Nanobody design against a Blumeria BRCT domain-containing protein

The target is a BRCT domain-containing protein from Blumeria, possibly a single domain of it: MSVYIDNDETDKLQADGWRLLMIGVKQEGDIEQNTAKAKKFVEQAGGRVARDVSAIKGFYALFPPNKPDADHVSLFCESAGDVLEFAEEDSVVHTQQ

The starting binder is a 125-residue nanobody: QVQLQESGGGLVQPGGSLRLSCAASGLTSSILQMGWFRQAPGKEREFVAMISDLGGRTDYADSVKGRFTISRDNGKNTVYLQMDSLKPEDTAVYYCAASRIFYLTARSPSQYDSWGQGTQVTVSS

Predicted starting complex, target first:
Amino acid sequence: MSVYIDNDETDKLQADGWRLLMIGVKQEGDIEQNTAKAKKFVEQAGGRVARDVSAIKGFYALFPPNKPDADHVSLFCESAGDVLEFAEEDSVVHTQQ
Amino acid sequence: QVQLQESGGGLVQPGGSLRLSCAASGLTSSILQMGWFRQAPGKEREFVAMISDLGGRTDYADSVKGRFTISRDNGKNTVYLQMDSLKPEDTAVYYCAASRIFYLTARSPSQYDSWGQGTQVTVSS
């Protein structure tokens, strides 16, 4: 199973209400290990890893839309916080034309 | 857009306690962490405490650790600051803040994009 999903699948998931996050990993210590751990936490929180972004030394990931009893983004941030520098939701407005 | 409203400030004697509340409204599902800051006259706004959206991560300024407790309700709309063993140097306007960005270390005012109007806490004999 591929860890990455392409731009077309990303667009389809966003259209279905999935939330796109830009995730920066902690720059101290083993950056490759921090990245691998963060990606595992994405999958454990019900998300899917999209693509690496070398400019921020991080990656994009998508998370299912929130339900009353499930906040996948917050679960990810709570679980993965020790290996993150930041996690920021990308705006959906610019991609819904 | 997120609106924040503090309450619970007041006048208290040294050694006393107060509990501040911060009610969030508007686009609250976008909040990833909330915090409390304080500002005494003539000083810069300083970090007091932070709590993550689900409550699993907290942080405190050294000057308040062991005396103040940040908490939240399960509905994500209200954050509390329990302030015990209050000292005159705790006198300040206390501000609630929220961020749409998760940060590993969230102690800077510039990391928060929504702010309340503040509530006065005065600790005096």

Numbering is sequential along each chain and follows no antibody scheme. All structures are computed, and the binding outcomes are judged from those models rather than measured.

The starting design sits across a target helix and a strand. Its CDR2 gathers around the helix residues S74, E78, G81 and D82, while L32 in CDR1 touches the target's V73. CDR3 follows the strand from E85 to E88, and framework K76 forms a salt bridge with the target's D71. Each mutant is built on and compared with the reference, the best design so far. Changes are always in the binder.

Mutant 1. L54→Y + R57→Y alters two CDR2 residues that contact the target's E78. L54 also rests on S74, while R57 lies against G81 and pairs with D82. Predicted affinity is much lower, and no reliable pose emerges. Added bulk or the missing positive charge could be responsible.

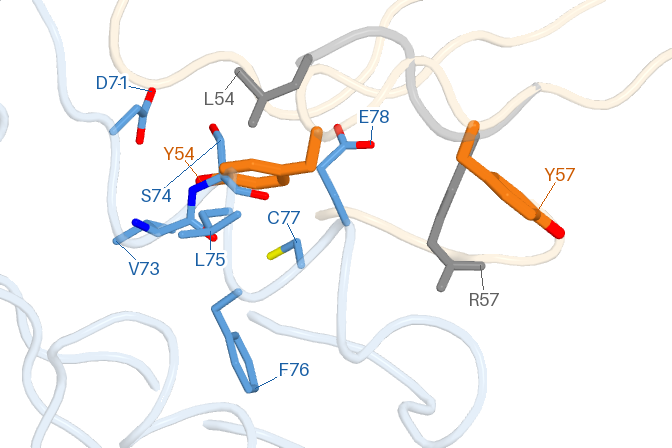
L54→Y + R57→Y overlaid on the reference pose near S74, L75 and E78, with old side chains gray, new ones orange and target residues blue. Throughout, dashed lines are the polar contacts of just the one model drawn; only those that persist from model to model count as bonds in the text.

Mutant 2. In D53→H + G55→Y, CDR2 gives up an aspartate that hydrogen-bonds to the target's S74 and E78 near the like-charged D71, and a glycine that grazes E78. The pair is predicted to be very damaging, leaving the binder's placement uncertain. The loop may need glycine's flexibility at 55, though the changes are not separated.

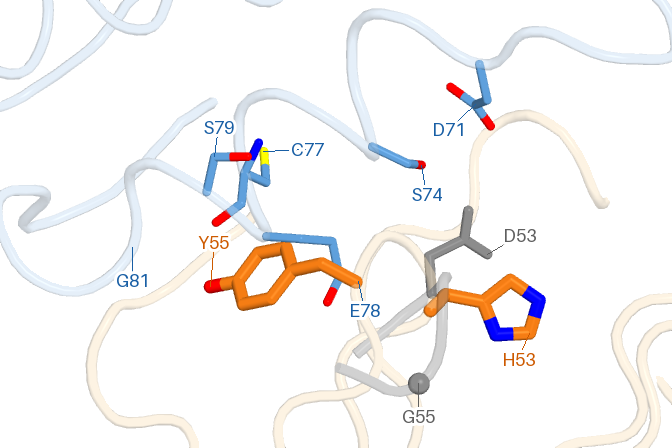
D53→H + G55→Y overlaid on the reference pose beside target D71, S74 and E78.

Mutant 3. S52→N + R57→Y replaces the CDR2 serine that hydrogen-bonds to the target's E78 and the arginine paired with D82. This is a far poorer predicted binder, with no dependable pose. Either change could disturb the polar contacts along the helix.

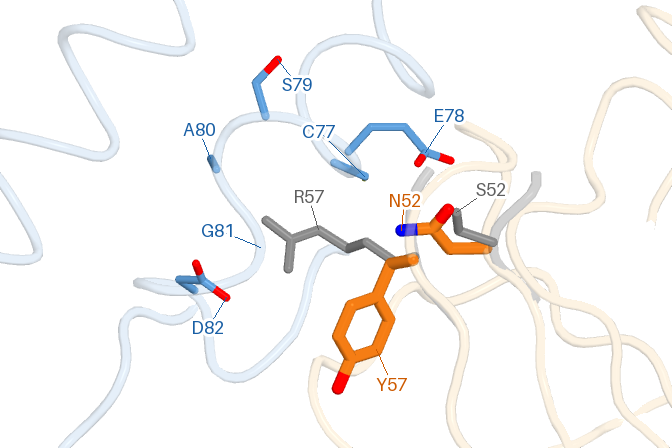
S52→N + R57→Y overlaid on the reference pose near target E78, G81 and D82.

Mutant 4. L54→G removes the side chain resting on the target's S74 and E78. The mutant is predicted to bind much more weakly and cannot be placed with confidence. Glycine retains the backbone group that bonds to E78, so the leucine probably supplies needed packing or holds the loop in shape.

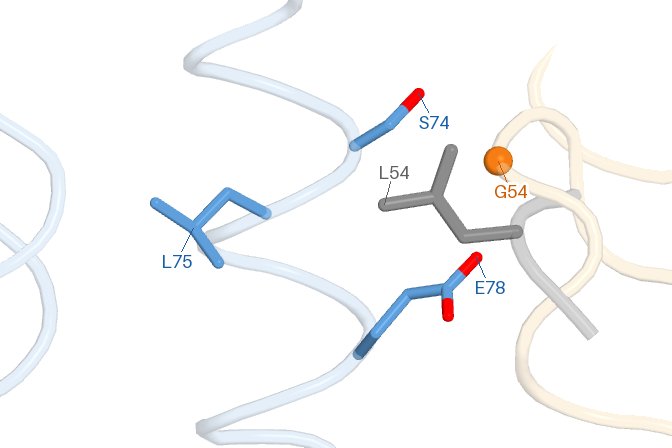
Position 54 in L54→G, with target S74, L75 and E78.

Mutant 5. S29→D + I101→R changes a CDR1 serine at the fringe of the target's R19 and a CDR3 isoleucine lying against E88. Predicted affinity is lower. D29 makes a backbone hydrogen bond to R19, R101 forms a salt bridge with E88, and L54 reaches the target's L75. These added contacts do not explain the decline.

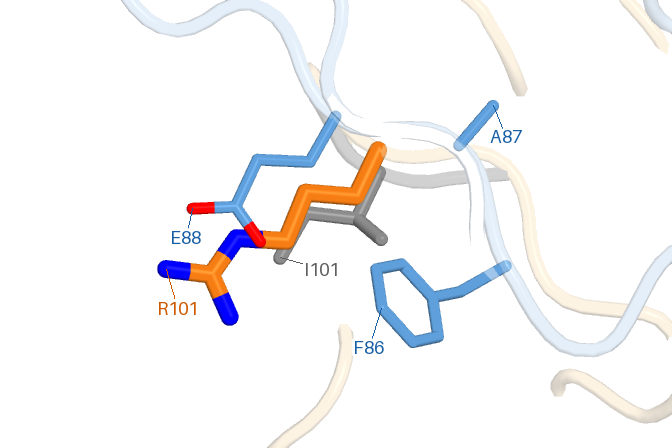
I101→R beside target F86, A87 and E88.

Mutant 6. Y103→K exchanges the CDR3 ring that leans on the target's F86. The change is expected to hurt. Lysine still touches F86, and L54 reaches L75, but the binder's L104 loses its backbone hydrogen bond with E85. The ring may help keep CDR3 aligned with the strand.

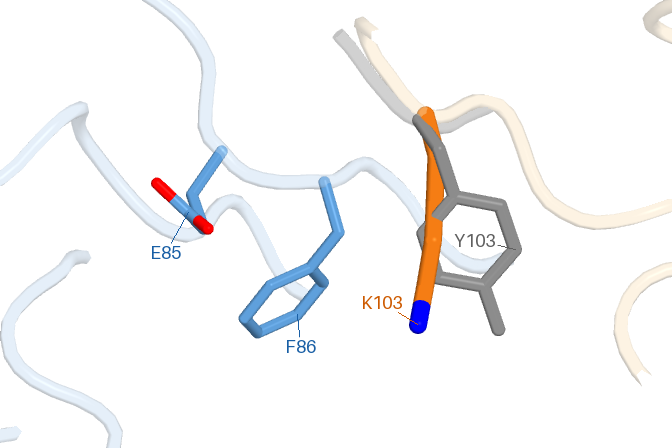
Y103→K next to target E85 and F86.

Mutant 7. D53→K + G56→R replaces the aspartate near the target's D71 and a glycine whose backbone bonds to E78. Predicted affinity is higher, and this becomes the reference. K53 forms a salt bridge with D71, and R56 lies against E78, with both backbone bonds to E78 retained. The binder's S52 now also presses on E78, G55 bonds to it, and L54 touches L75. Positive charge plausibly suits this acidic surface, although neither change can take sole credit.

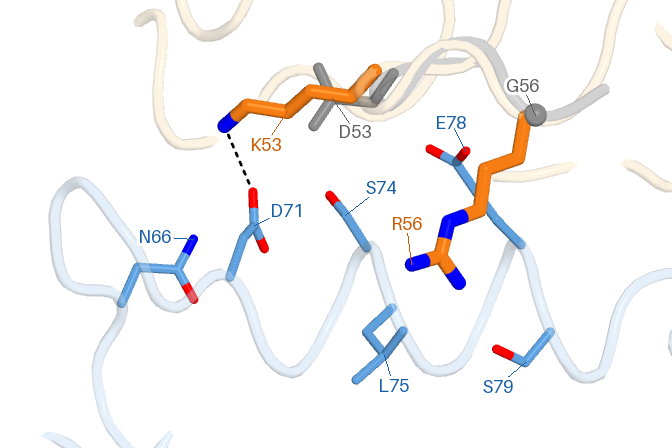
D53→K + G56→R with target D71, S74 and E78.

Mutant 8. L54→V shortens the leucine that now spans the target's S74, L75 and E78. The result is a much poorer predicted binder. Valine no longer reaches L75, and the binder also loses the S52 packing and G55 hydrogen bond at E78. As with glycine, a shorter side chain seems unable to keep the loop seated.

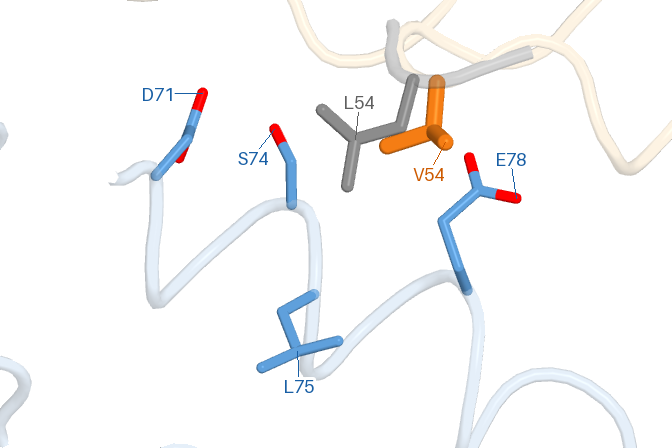
L54→V against target S74, L75 and E78.

Mutant 9. S52→R substitutes the small residue that both touches and hydrogen-bonds to the target's E78. It is predicted to be severely damaging, and no trustworthy pose results. Although its charge complements E78, arginine is probably too large for this spot.

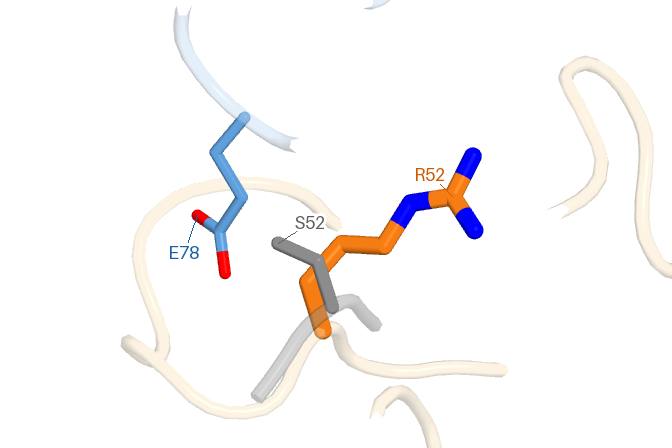
S52→R beside target E78.

Mutant 10. L32→F + L54→Q changes the leucine on the target's V73 and the leucine on S74, L75 and E78. Predicted affinity is far lower. F32 extends to C77 and E89, while Q54 keeps S74 and E78 but misses L75. Losing the hydrophobic side chain at 54 is a plausible cause, though F32 may contribute.

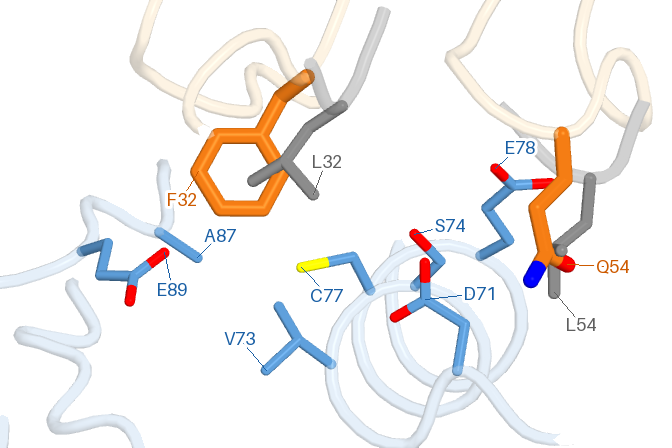
L32→F + L54→Q among target V73, S74, C77, E78 and E89.

Mutant 11. R56→H + R57→F replaces one arginine on the target's E78 and another on G81 and D82. This mutant is predicted to bind more weakly. H56 preserves the E78 contacts and F57 covers E78 and G81, but the D82 salt bridge is gone. Reduced positive charge against the acidic helix is the likely cost.

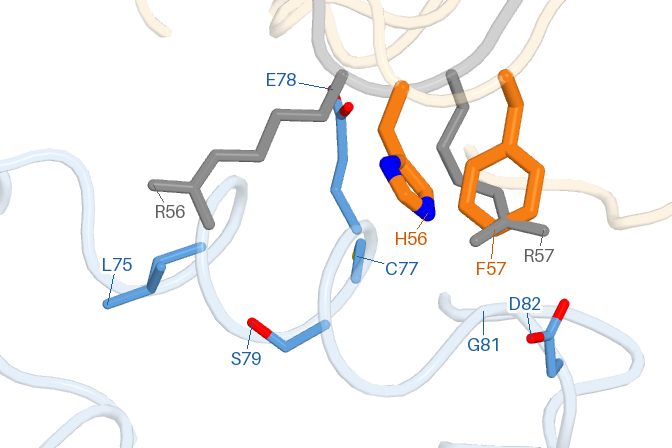
R56→H + R57→F along target E78, G81 and D82.

Mutant 12. G55→R + F102→Q alters the glycine bonded to the target's E78 and the CDR3 phenylalanine that rests on C77, G81 and L84 while pairing backbones with A87. Together they are expected to hurt badly, and the pose is unresolved. A strained CDR2, a polar group on a nonpolar patch, or both could account for this.

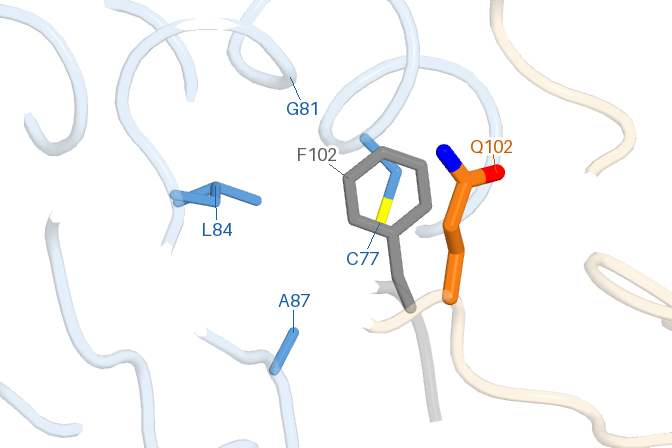
F102→Q near target C77, G81, L84 and A87.

Mutant 13. F102→V + L104→Q changes that same phenylalanine and the CDR3 leucine that touches the target's K26 and pairs backbones with E85. Predicted affinity is much lower, with no convincing placement. Valine may be too small to cover C77, G81 and L84, but the glutamine's share is unknown.

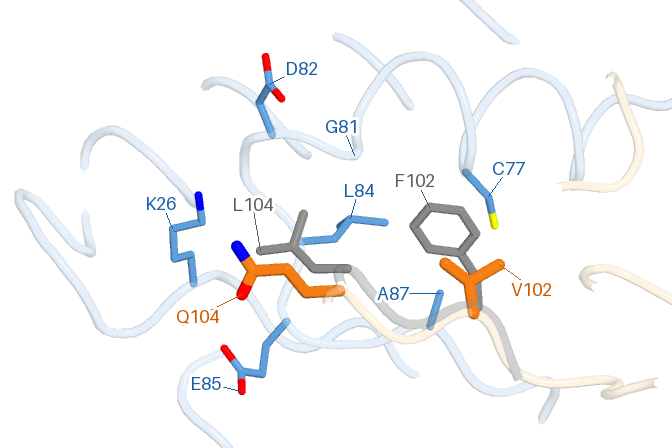
F102→V + L104→Q with target K26, C77, L84 and E85.

Mutant 14. L32→W + S52→N enlarges the residues contacting the target's V73 and E78. The mutant is predicted to bind far more weakly and has no reliable pose. Crowding is plausible at either site, since every enlargement tried at 32 or 52 accompanies a large predicted loss.

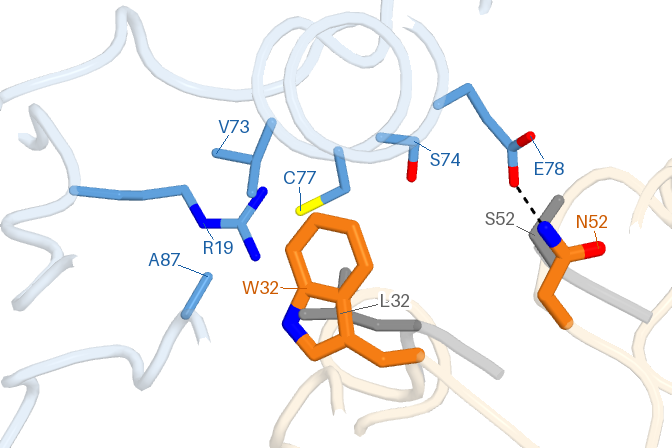
L32→W + S52→N near target V73, S74 and E78.

Mutant 15. M34→T + I101→V changes a CDR1 methionine with no steady target contact and the isoleucine on the target's E88. This is a better predicted binder, and both changes enter the reference. T34 likewise makes no lasting contact and V101 still touches E88, so the contacts leave the gain unexplained.

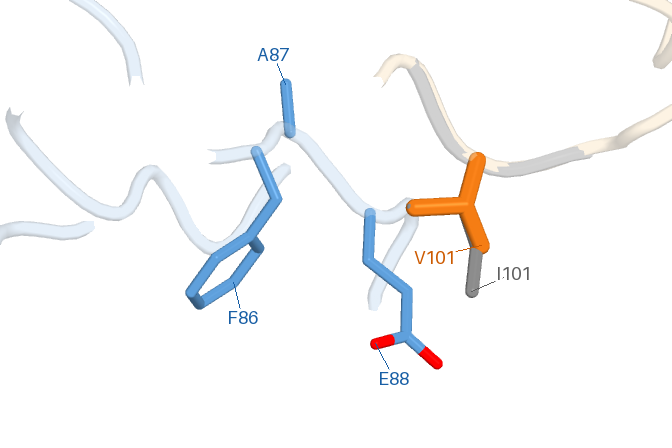
I101→V beside target F86, A87 and E88.

Mutant 16. F102→A takes the ring off the target's C77, G81 and L84. The change is predicted to be highly damaging. Alanine keeps C77 and the A87 backbone bond but loses G81 and L84. In CDR2, L54 loses L75, and G55 and R57 each lose a contact with E78. The ring appears to steady both loops, consistent with the glutamine and valine mutants.

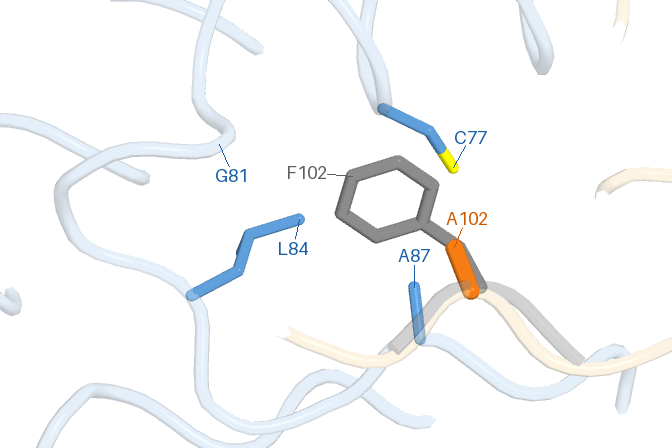
F102→A facing target C77, G81, L84 and A87.

Mutant 17. L104→R replaces the leucine lying against the target's K26 and E85. Predicted affinity is much higher, and the change is kept. R104 retains the E85 backbone bond, adds a salt bridge to E85, touches D82 and L84, and hydrogen-bonds to the L84 backbone. The binder's Y103 also regains its contact with F86. These gains apparently outweigh the like charge of nearby K26.

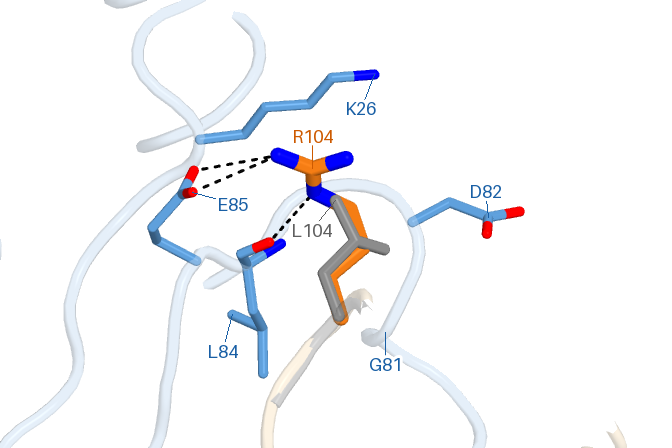
L104→R among target K26, D82, L84 and E85.

The best design is mutant 17, which carries M34→T + D53→K + G56→R + I101→V + L104→R. It has a confidently modelled interface and is predicted to bind much more tightly than the starting design.

Final sequence: QVQLQESGGGLVQPGGSLRLSCAASGLTSSILQTGWFRQAPGKEREFVAMISKLGRRTDYADSVKGRFTISRDNGKNTVYLQMDSLKPEDTAVYYCAASRVFYRTARSPSQYDSWGQGTQVTVSS

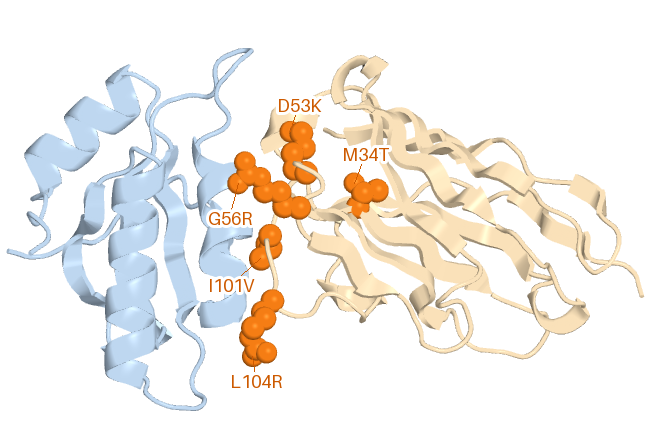
The final complex, with the target pale blue, the binder pale orange and the side chains that differ from the start as orange spheres.

Against this target, the predictions favor a CDR2 wrapped around E78 and a CDR3 paired with the strand at E85 and A87. The binder's hydrophobic anchors are leucine at 54, on the target's S74, L75 and E78, and phenylalanine at 102, on C77, G81 and L84. A small serine suits 52, and an aromatic ring at 103 suits the target's F86.

Around these, the predictions favor positive side chains facing the target's acidic residues: R104 at E85 and, on evidence from paired changes, K53 at D71, R56 at E78 and R57 at D82. Paired changes also support keeping L32 and G55 and adopting T34 with V101. They argue against shrinking either anchor or making it polar, enlarging 52, and placing aromatics at 57. Charge matching alone is not enough, since arginine at 52, or at 101 alongside D29, lowers predicted affinity despite a neighboring target glutamate.